# Designing a nanobody against a DUF6970 domain-containing protein

The surface this nanobody covers combines a helix, part of a sheet and several loops, with aromatic and aliphatic side chains lying among acidic ones. It belongs to a DUF6970 domain-containing protein from Bacteroidota.

Target sequence: MKKVIVLIIFYTLLFSGCEKNNYDAPGCIKDKIREFTKTVICDSGASVSLYILNGKNVYVFSDGSCGADLGAAVYSEDCYSLGFLGGITGNTIIQGVKFYDKADFVKRIWKN

Starting nanobody: QVQLVESGGGLVQAGGSLRLSCAASGRTPKIYTMGWFRQAPGKEREFVAAIISIFNFEYYADSVKGRFTISRDNAKNTVYLQMNSLKPEDTAVYYCAAAFKRKKNKAKYAELYWGQGTQVTVSS

In silico complex, binder last:
Amino acid sequence: MKKVIVLIIFYTLLFSGCEKNNYDAPGCIKDKIREFTKTVICDSGASVSLYILNGKNVYVFSDGSCGADLGAAVYSEDCYSLGFLGGITGNTIIQGVKFYDKADFVKRIWKN
Amino acid sequence: QVQLVESGGGLVQAGGSLRLSCAASGRTPKIYTMGWFRQAPGKEREFVAAIISIFNFEYYADSVKGRFTISRDNAKNTVYLQMNSLKPEDTAVYYCAAAFKRKKNKAKYAELYWGQGTQVTVSS
Repeated sequence: MKKVIVLIIFYTLLFSGCEKNNYDAPGCIKDKIREFTKTVICDSGASVSLYILNGKNVYVFSDGSCGADLGAAVYSEDCYSLGFLGGITGNTIIQGVKFYDKADFVKRIWKN
Repeated sequence: QVQLVESGGGLVQAGGSLRLSCAASGRTPKIYTMGWFRQAPGKEREFVAAIISIFNFEYYADSVKGRFTISRDNAKNTVYLQMNSLKPEDTAVYYCAAAFKRKKNKAKYAELYWGQGTQVTVSS
């Protein structure tokens, strides 16, 4: 038990030195996250998440749920727009498939 | 309290162009999305185009892609729809719509406001 506690503390200390704006994402996606976090509409519930769709990483920028007709922008790891989901558009399709039915959630990169 | 005023509708020949404008006035809430819908006689109101607060993302219905361009002047709270290569099928009343963030009771409905509409008629 003591060795496990020491390892946990050591892990925590290793992560404390990371830049809070240094996201686990490709460089161009990092730039988009920095822009997004300065312009989010909702005070909480907004997020940037990594999904896999058709074997490829895609990044979902969601405004959260503080209003109607909020949705999510979807980008490839190369920062090409793949489309927009929900909100005023009502769209559910990215690259020919229902996104939330076919894409696999991997992790949340940022949230407020 | 927020008022949306459309302008720029009218009669135009097929292949022609029109530019619609929609200005938001009244209290100046945080407007995070503005867009256009249209309704032809006997049909449901349908989405046309929007410019969305996330990266100022422009989204178009498939039926208008490549022909219509949406743009926004944030200083004026005004959205524009440039309609090129117009077809008789584009004949409709065009409605401006805007979405605003609620400040209190955010579990309640967010408000989507509508203009009165402007007629666009495309003759063959």

Residues are numbered sequentially along each chain, without an antibody numbering scheme. Every structure here, and every gain, loss or tie, is a computed estimate rather than a measurement. Each mutant is built on and compared with the template, the best design so far.

At the outset, the binder's CDR2 lies across the target's helix and strands, around Phe36, Tyr75 and Phe84. CDR1 and CDR3 both reach target Ile41, while the binder's framework residues Phe37 and Phe47 meet target Ile88.

## Y59R

Y59R is strongly disfavored by the calculation. In CDR2, the binder's Tyr59 rests against target Phe84, Thr89 and Asn91. Arginine exchanges that flat ring for a flexible, charged chain, which may suit the hydrophobic Phe84 poorly. The mutant cannot be placed reliably on the target, so its contacts are unknown.

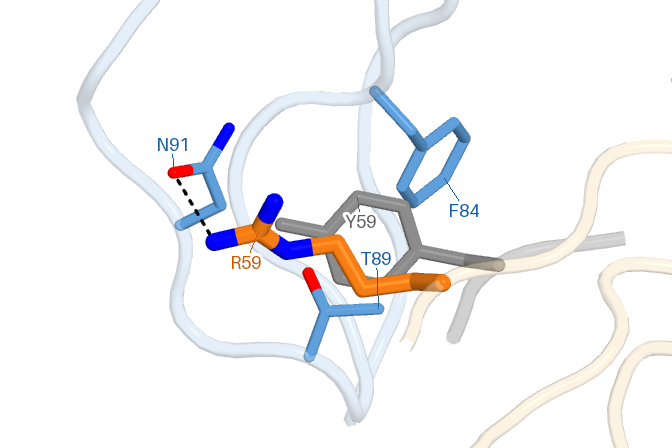
Y59R beside target Phe84, Thr89 and Asn91, with the old side chain gray, the new one orange and target residues blue. Here and below, any dashes link polar atoms that lie close in one sampled model; the text follows the consensus of the predictions, so the two can differ.

## Y32T and Y59H

This pair underperforms in silico by a wide margin. Thr32 in CDR1 keeps the contact with target Ile41 and adds a hydrogen bond to Asp69. The binder's His59 still reaches target Thr89 and Asn91 but loses Phe84, and other CDR2 contacts disappear too. The smaller, more polar ring may be a poor substitute for tyrosine, though either mutation could contribute.

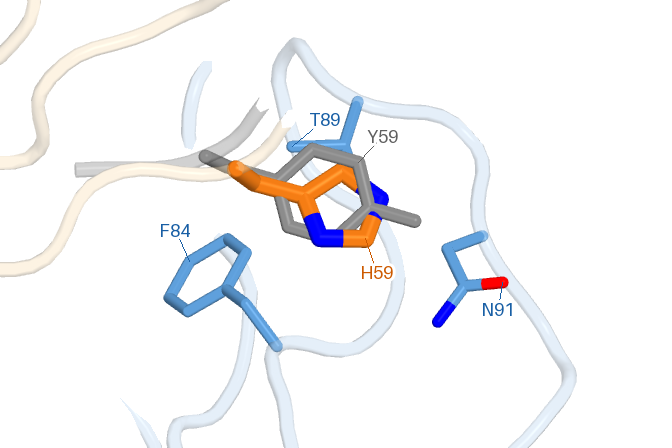
Y59H with target Phe84, Thr89 and Asn91.

## Y32Q and A50G

Predicted affinity is lower with Y32Q and A50G. The binder's Gln32 touches target Ile41, as tyrosine does, while Gly50 in CDR2 lacks the methyl group that meets target Ile88. A new contact between binder Ala99 and target Asp69 does not compensate. Lost nonpolar surface or a more flexible backbone could be responsible.

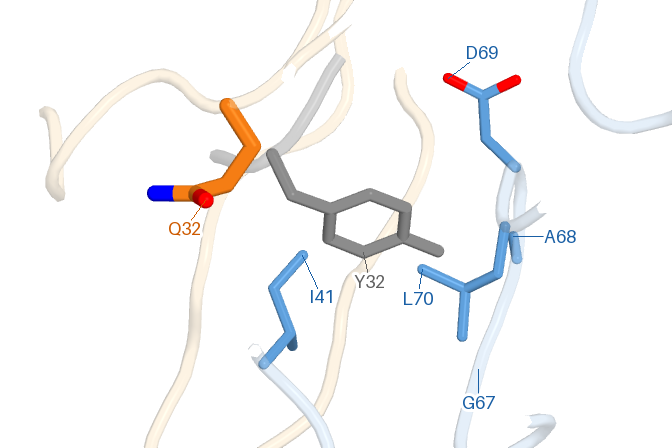
Y32Q with target Ile41 and the Gly67 to Leu70 stretch.

## A99I

The calculation favors A99I, which becomes the template. Ala99 in CDR3 only grazes target Ala68 and Asp69, whereas isoleucine extends to Leu70, a natural partner for a branched hydrocarbon. The surroundings also adjust: binder Tyr32 and Tyr59 gain hydrogen bonds to target Asp63 and Asn91 respectively, while binder Ser53 and Lys101 each lose one. Better hydrophobic packing probably underlies the gain.

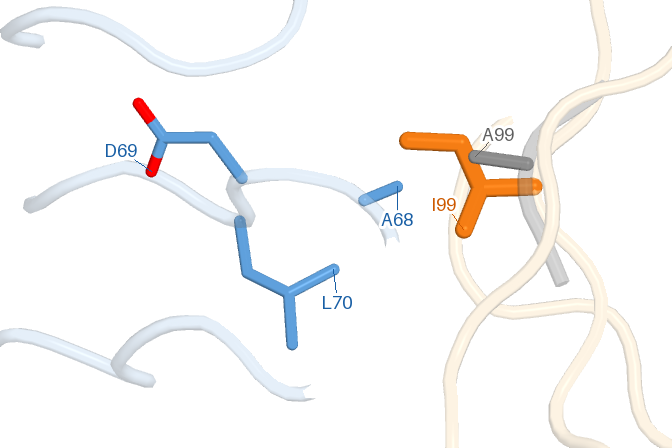
A99I with target Ala68, Asp69 and Leu70.

## K101A

K101A leaves predicted affinity essentially unchanged, and the template stays. Lysine and alanine at this CDR3 position both touch target Ile41. The lysine's salt bridge to target Asp43 in the starting design is already absent from the template, which may explain why its charge is dispensable.

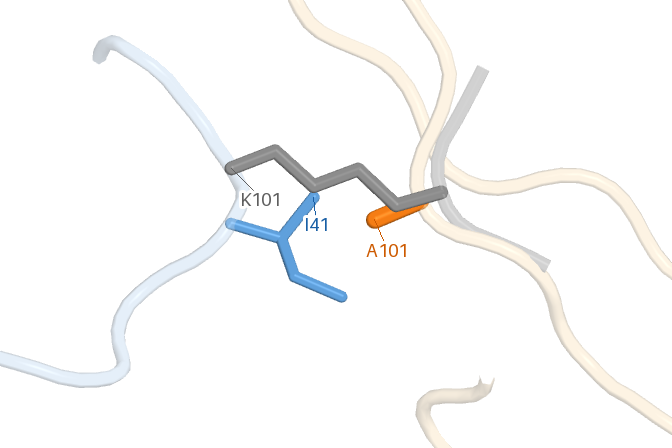
K101A next to target Ile41.

## A50V and Y59S

Together these mutations are heavily disfavored. The binder's Val50 makes fuller contact with target Ile88 than alanine does, but Ser59 only brushes Phe84, giving up tyrosine's packing and its hydrogen bond to target Asn91. Binder Phe47 and Ile54 also lose contacts. Removing the ring is a plausible cause, although valine may disturb its neighbors as well.

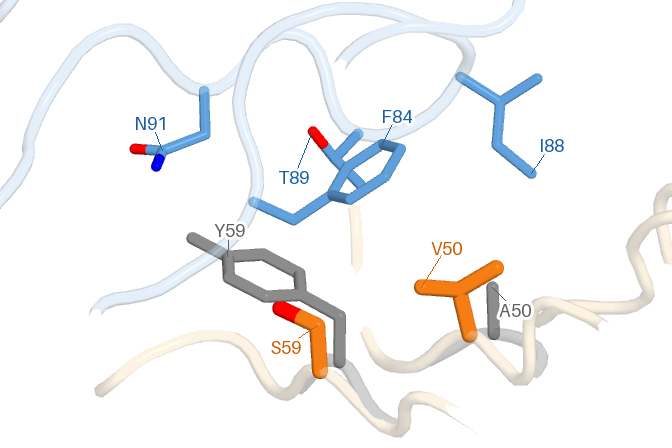
Y59S and A50V with target Phe84, Ile88, Thr89 and Asn91.

## F57D and K108N

This mutant outperforms the template in silico, and both mutations are carried forward. In CDR2, Asp57 trades phenylalanine's contacts with target Ser81, Gly83 and Phe84 for a hydrogen bond to Tyr75, whose hydroxyl suits a carboxylate.

In CDR3, Asn108 retains lysine's backbone hydrogen bond to target Asp43 and adds two more bonds, to Asp43 and to the backbone of Ile41. A short amide can both donate and accept at close range. Both changes look useful, but their shares cannot be separated.

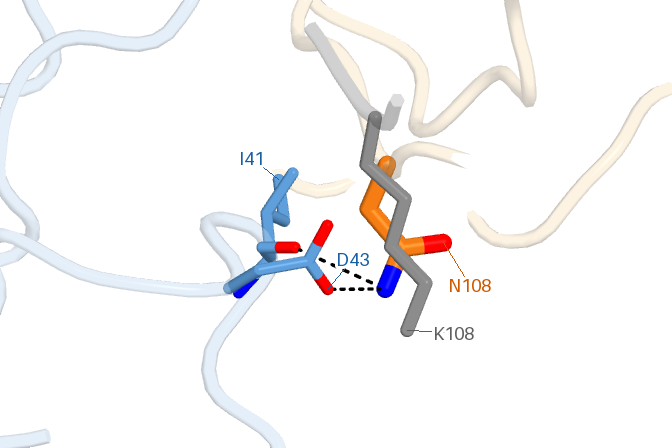
K108N with target Ile41 and Asp43.

## Y32M and F55Q

Predicted affinity falls with Y32M and F55Q. The binder's Met32 touches target Thr39 and Ile41, but loses tyrosine's contact with Leu70 and hydrogen bond to Asp63. In CDR2, Phe55 lies against target Lys32, Glu35 and Tyr75, whereas glutamine only skims Lys32 and Tyr75. Two rings give way to flexible chains, and either loss could matter.

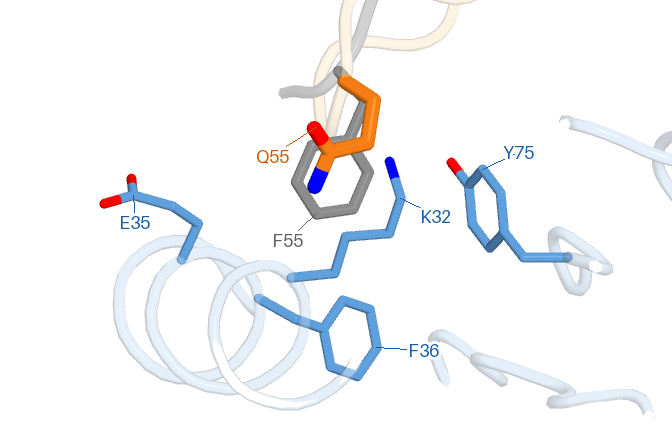
F55Q with target Lys32, Glu35, Phe36 and Tyr75.

## Y59K

Y59K underperforms in silico. The binder's Tyr59 covers target Gly83 and Phe84 in this template, but lysine finds no lasting partner, and binder Asp57 loses its packing against target Tyr75. This single mutation suggests that the site prefers a broad ring to a long, charged chain.

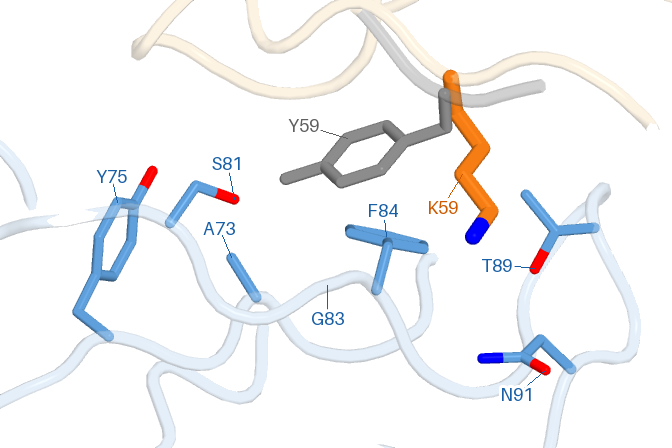
Y59K amid target residues including Tyr75, Gly83 and Phe84.

## F100V and Y109V

The calculation is roughly indifferent to this CDR3 pair, and neither mutation is kept. Binder position 100 has no persistent target contact as phenylalanine or valine. Binder Tyr109 rests on target Cys66, while valine only just reaches Cys66 and Ile41. Binder Ile99 gains a contact with target Ile88. Neither ring appears essential.

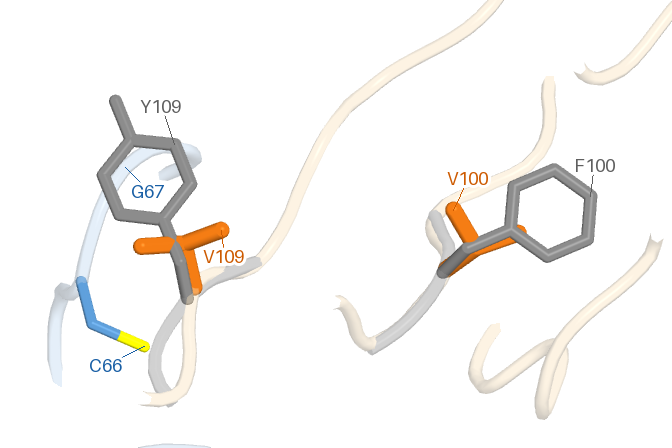
Y109V and F100V with target Cys66 and Gly67.

## K30R and I54T

Predicted affinity holds about level with K30R and I54T, so the template is retained. In CDR1, Arg30 reaches target Thr39 and hydrogen-bonds to its backbone, where lysine has no stable contact. In CDR2, replacing Ile54 with threonine shifts the contact from target Thr39 to Phe36. The changes may each be minor, or may cancel.

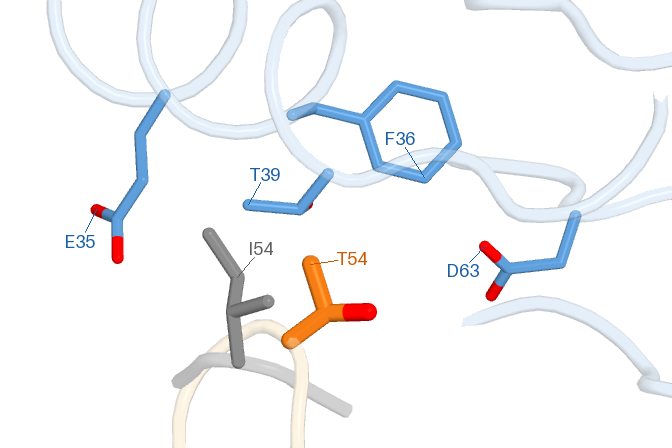
I54T with target Glu35, Phe36, Thr39 and Asp63.

## Y109V

Alone, Y109V performs much like the template in silico and is not adopted. The binder's valine again makes only glancing contact with target Ile41 and Cys66. The tyrosine's packing against Cys66 therefore seems to contribute little.

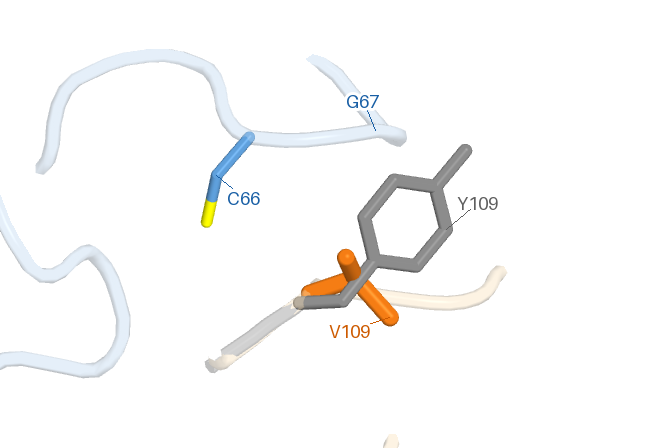
Y109V with target Cys66 and Gly67.

## S53Y

S53Y is favored by the calculation and joins the template. Neither serine nor tyrosine at this CDR2 position makes a sustained target contact, and binder Thr33 loses its packing against target Ile88. The contacts do not explain the gain. An effect on the loop's shape is possible but unproven.

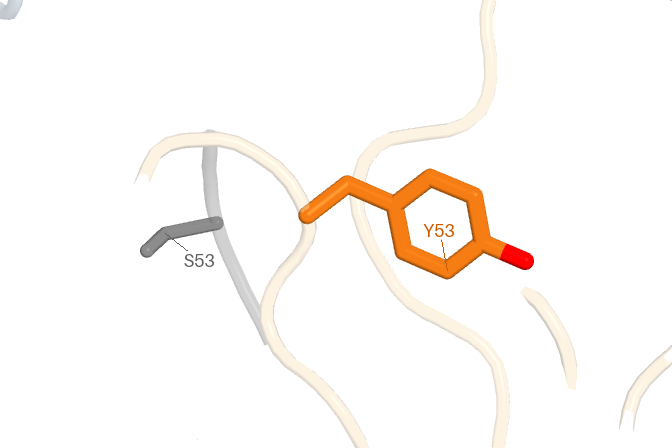
S53Y, with no target residue close enough to be drawn.

## T33F

T33F makes no appreciable difference to predicted affinity and is left behind. Phenylalanine in CDR1 settles against target Ile88, which threonine scarcely reaches, and binder Ile99 and Leu112 also gain contact with it. With the framework already covering Ile88, further packing there may add little.

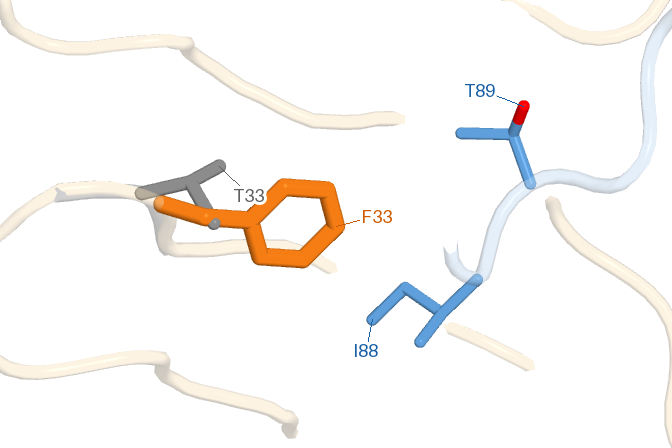
T33F with target Ile88 and Thr89.

## I54S and D57F

The mutant carrying I54S and D57F has lower predicted affinity. The binder's Ile54 fits against Glu35, Phe36 and Thr39 on the target helix, whereas serine only grazes Thr39 and Asp63. Restoring binder Phe57 recovers contacts with target Ser81, Gly83 and Phe84 but sacrifices the hydrogen bond to Tyr75. Binder Phe55 also shifts away from target Lys32 and Glu35. Either mutation could account for the decline.

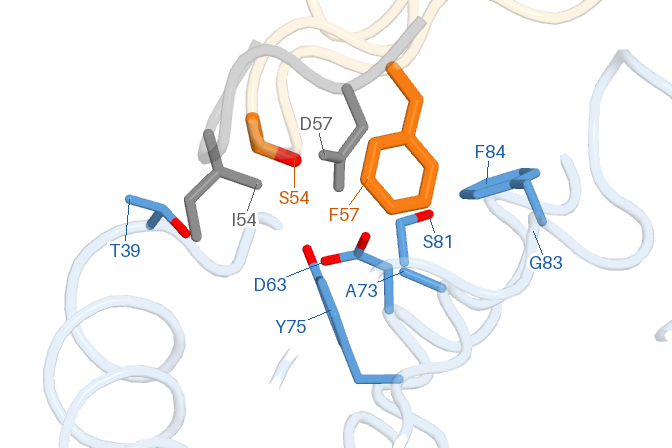
D57F and I54S with target residues including Thr39, Tyr75 and Phe84.

## I99N

The calculation disfavors I99N. The binder's Ile99 nestles against target Ala68 and Leu70, while asparagine instead forms hydrogen bonds to the backbone of Ala68 and Asp69. Polar groups must shed water to make such bonds, which may leave little net benefit. Isoleucine has now outperformed both alanine and asparagine, pointing to a preference for hydrophobic bulk.

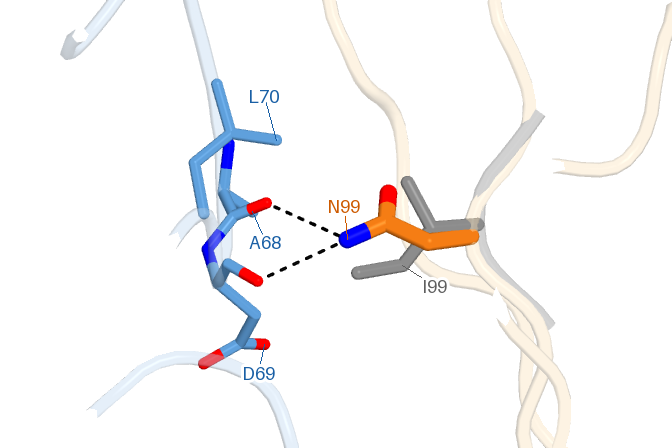
I99N with target Ala68, Asp69 and Leu70.

## Y59A and Y109N

Predicted affinity drops sharply with Y59A and Y109N. Here the binder's Tyr59 hydrogen-bonds to target Ser81 and covers Gly83 and Phe84, but alanine manages only a faint contact with Thr89. Binder Asn109 exchanges packing against target Cys66 for marginal contacts. Since valine is tolerated at 109, position 59 is the likelier cause, though asparagine is untested alone.

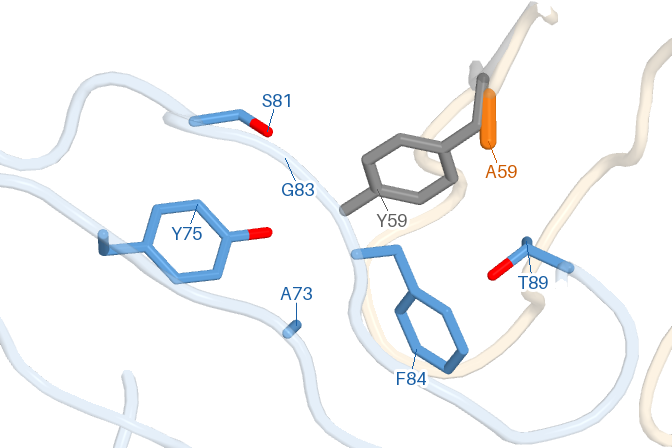
Y59A with target residues including Ser81, Gly83, Phe84 and Thr89.

## F55V

F55V falls far behind the template in silico. The binder's Phe55 spans target Lys32, Glu35 and Tyr75, while valine hardly reaches even Tyr75. Binder Ile54 also loses target Phe36, and binder Asp57 its hydrogen bond to target Tyr75. Hydrophobicity alone seems insufficient: the ring's reach may hold this part of CDR2 in place.

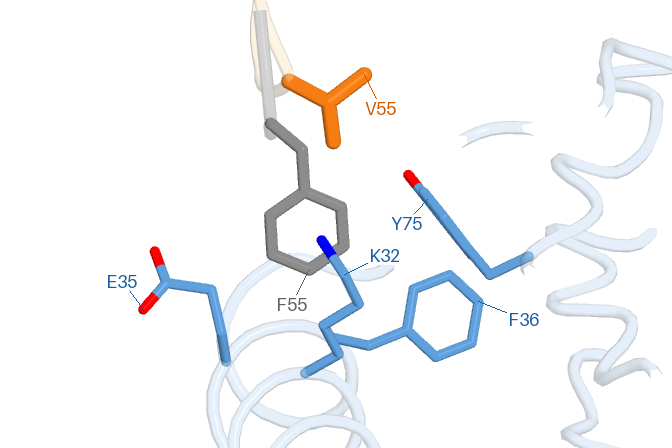
F55V with target Lys32, Glu35, Phe36 and Tyr75.

## What this target wants from a binder

The best design carries S53Y, F57D, A99I and K108N. Its predicted affinity is much higher than that of the starting nanobody, and its interface is modelled with confidence.

Final nanobody: QVQLVESGGGLVQAGGSLRLSCAASGRTPKIYTMGWFRQAPGKEREFVAAIIYIFNDEYYADSVKGRFTISRDNAKNTVYLQMNSLKPEDTAVYYCAAIFKRKKNKANYAELYWGQGTQVTVSS

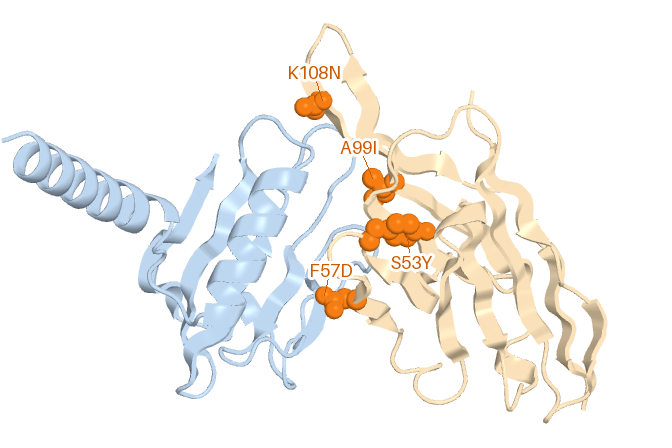
The final complex, with the target pale blue, the binder pale orange and side chains that differ from the start as orange spheres.

The predictions favor two aromatic anchors in the binder's CDR2: Phe55 against target Lys32, Glu35 and Tyr75, and Tyr59 over target Gly83 and Phe84. In CDR3, they favor a bulky aliphatic residue at 99, facing target Ala68 and Leu70. Single mutations support all three preferences. Binder Tyr53 is also favored alone, for reasons the contacts leave open.

Short polar side chains are favored as a pair, with binder Asp57 bonding to target Tyr75 and binder Asn108 to target Asp43. On evidence from double mutants only, the binder does well to keep Tyr32, which bonds to target Asp63, and Ile54, which lies against the helix. Its framework Phe37 and Phe47 cover target Ile88 but are untested.

The calculations argue against small or positively charged residues at binder position 59, shrinking the ring at 55, and exchanging hydrophobic packing for hydrogen bonds at 99. Binder positions 100, 101 and 109 tolerate the small nonpolar replacements tried, and extra bulk around target Ile88 brings no predicted reward.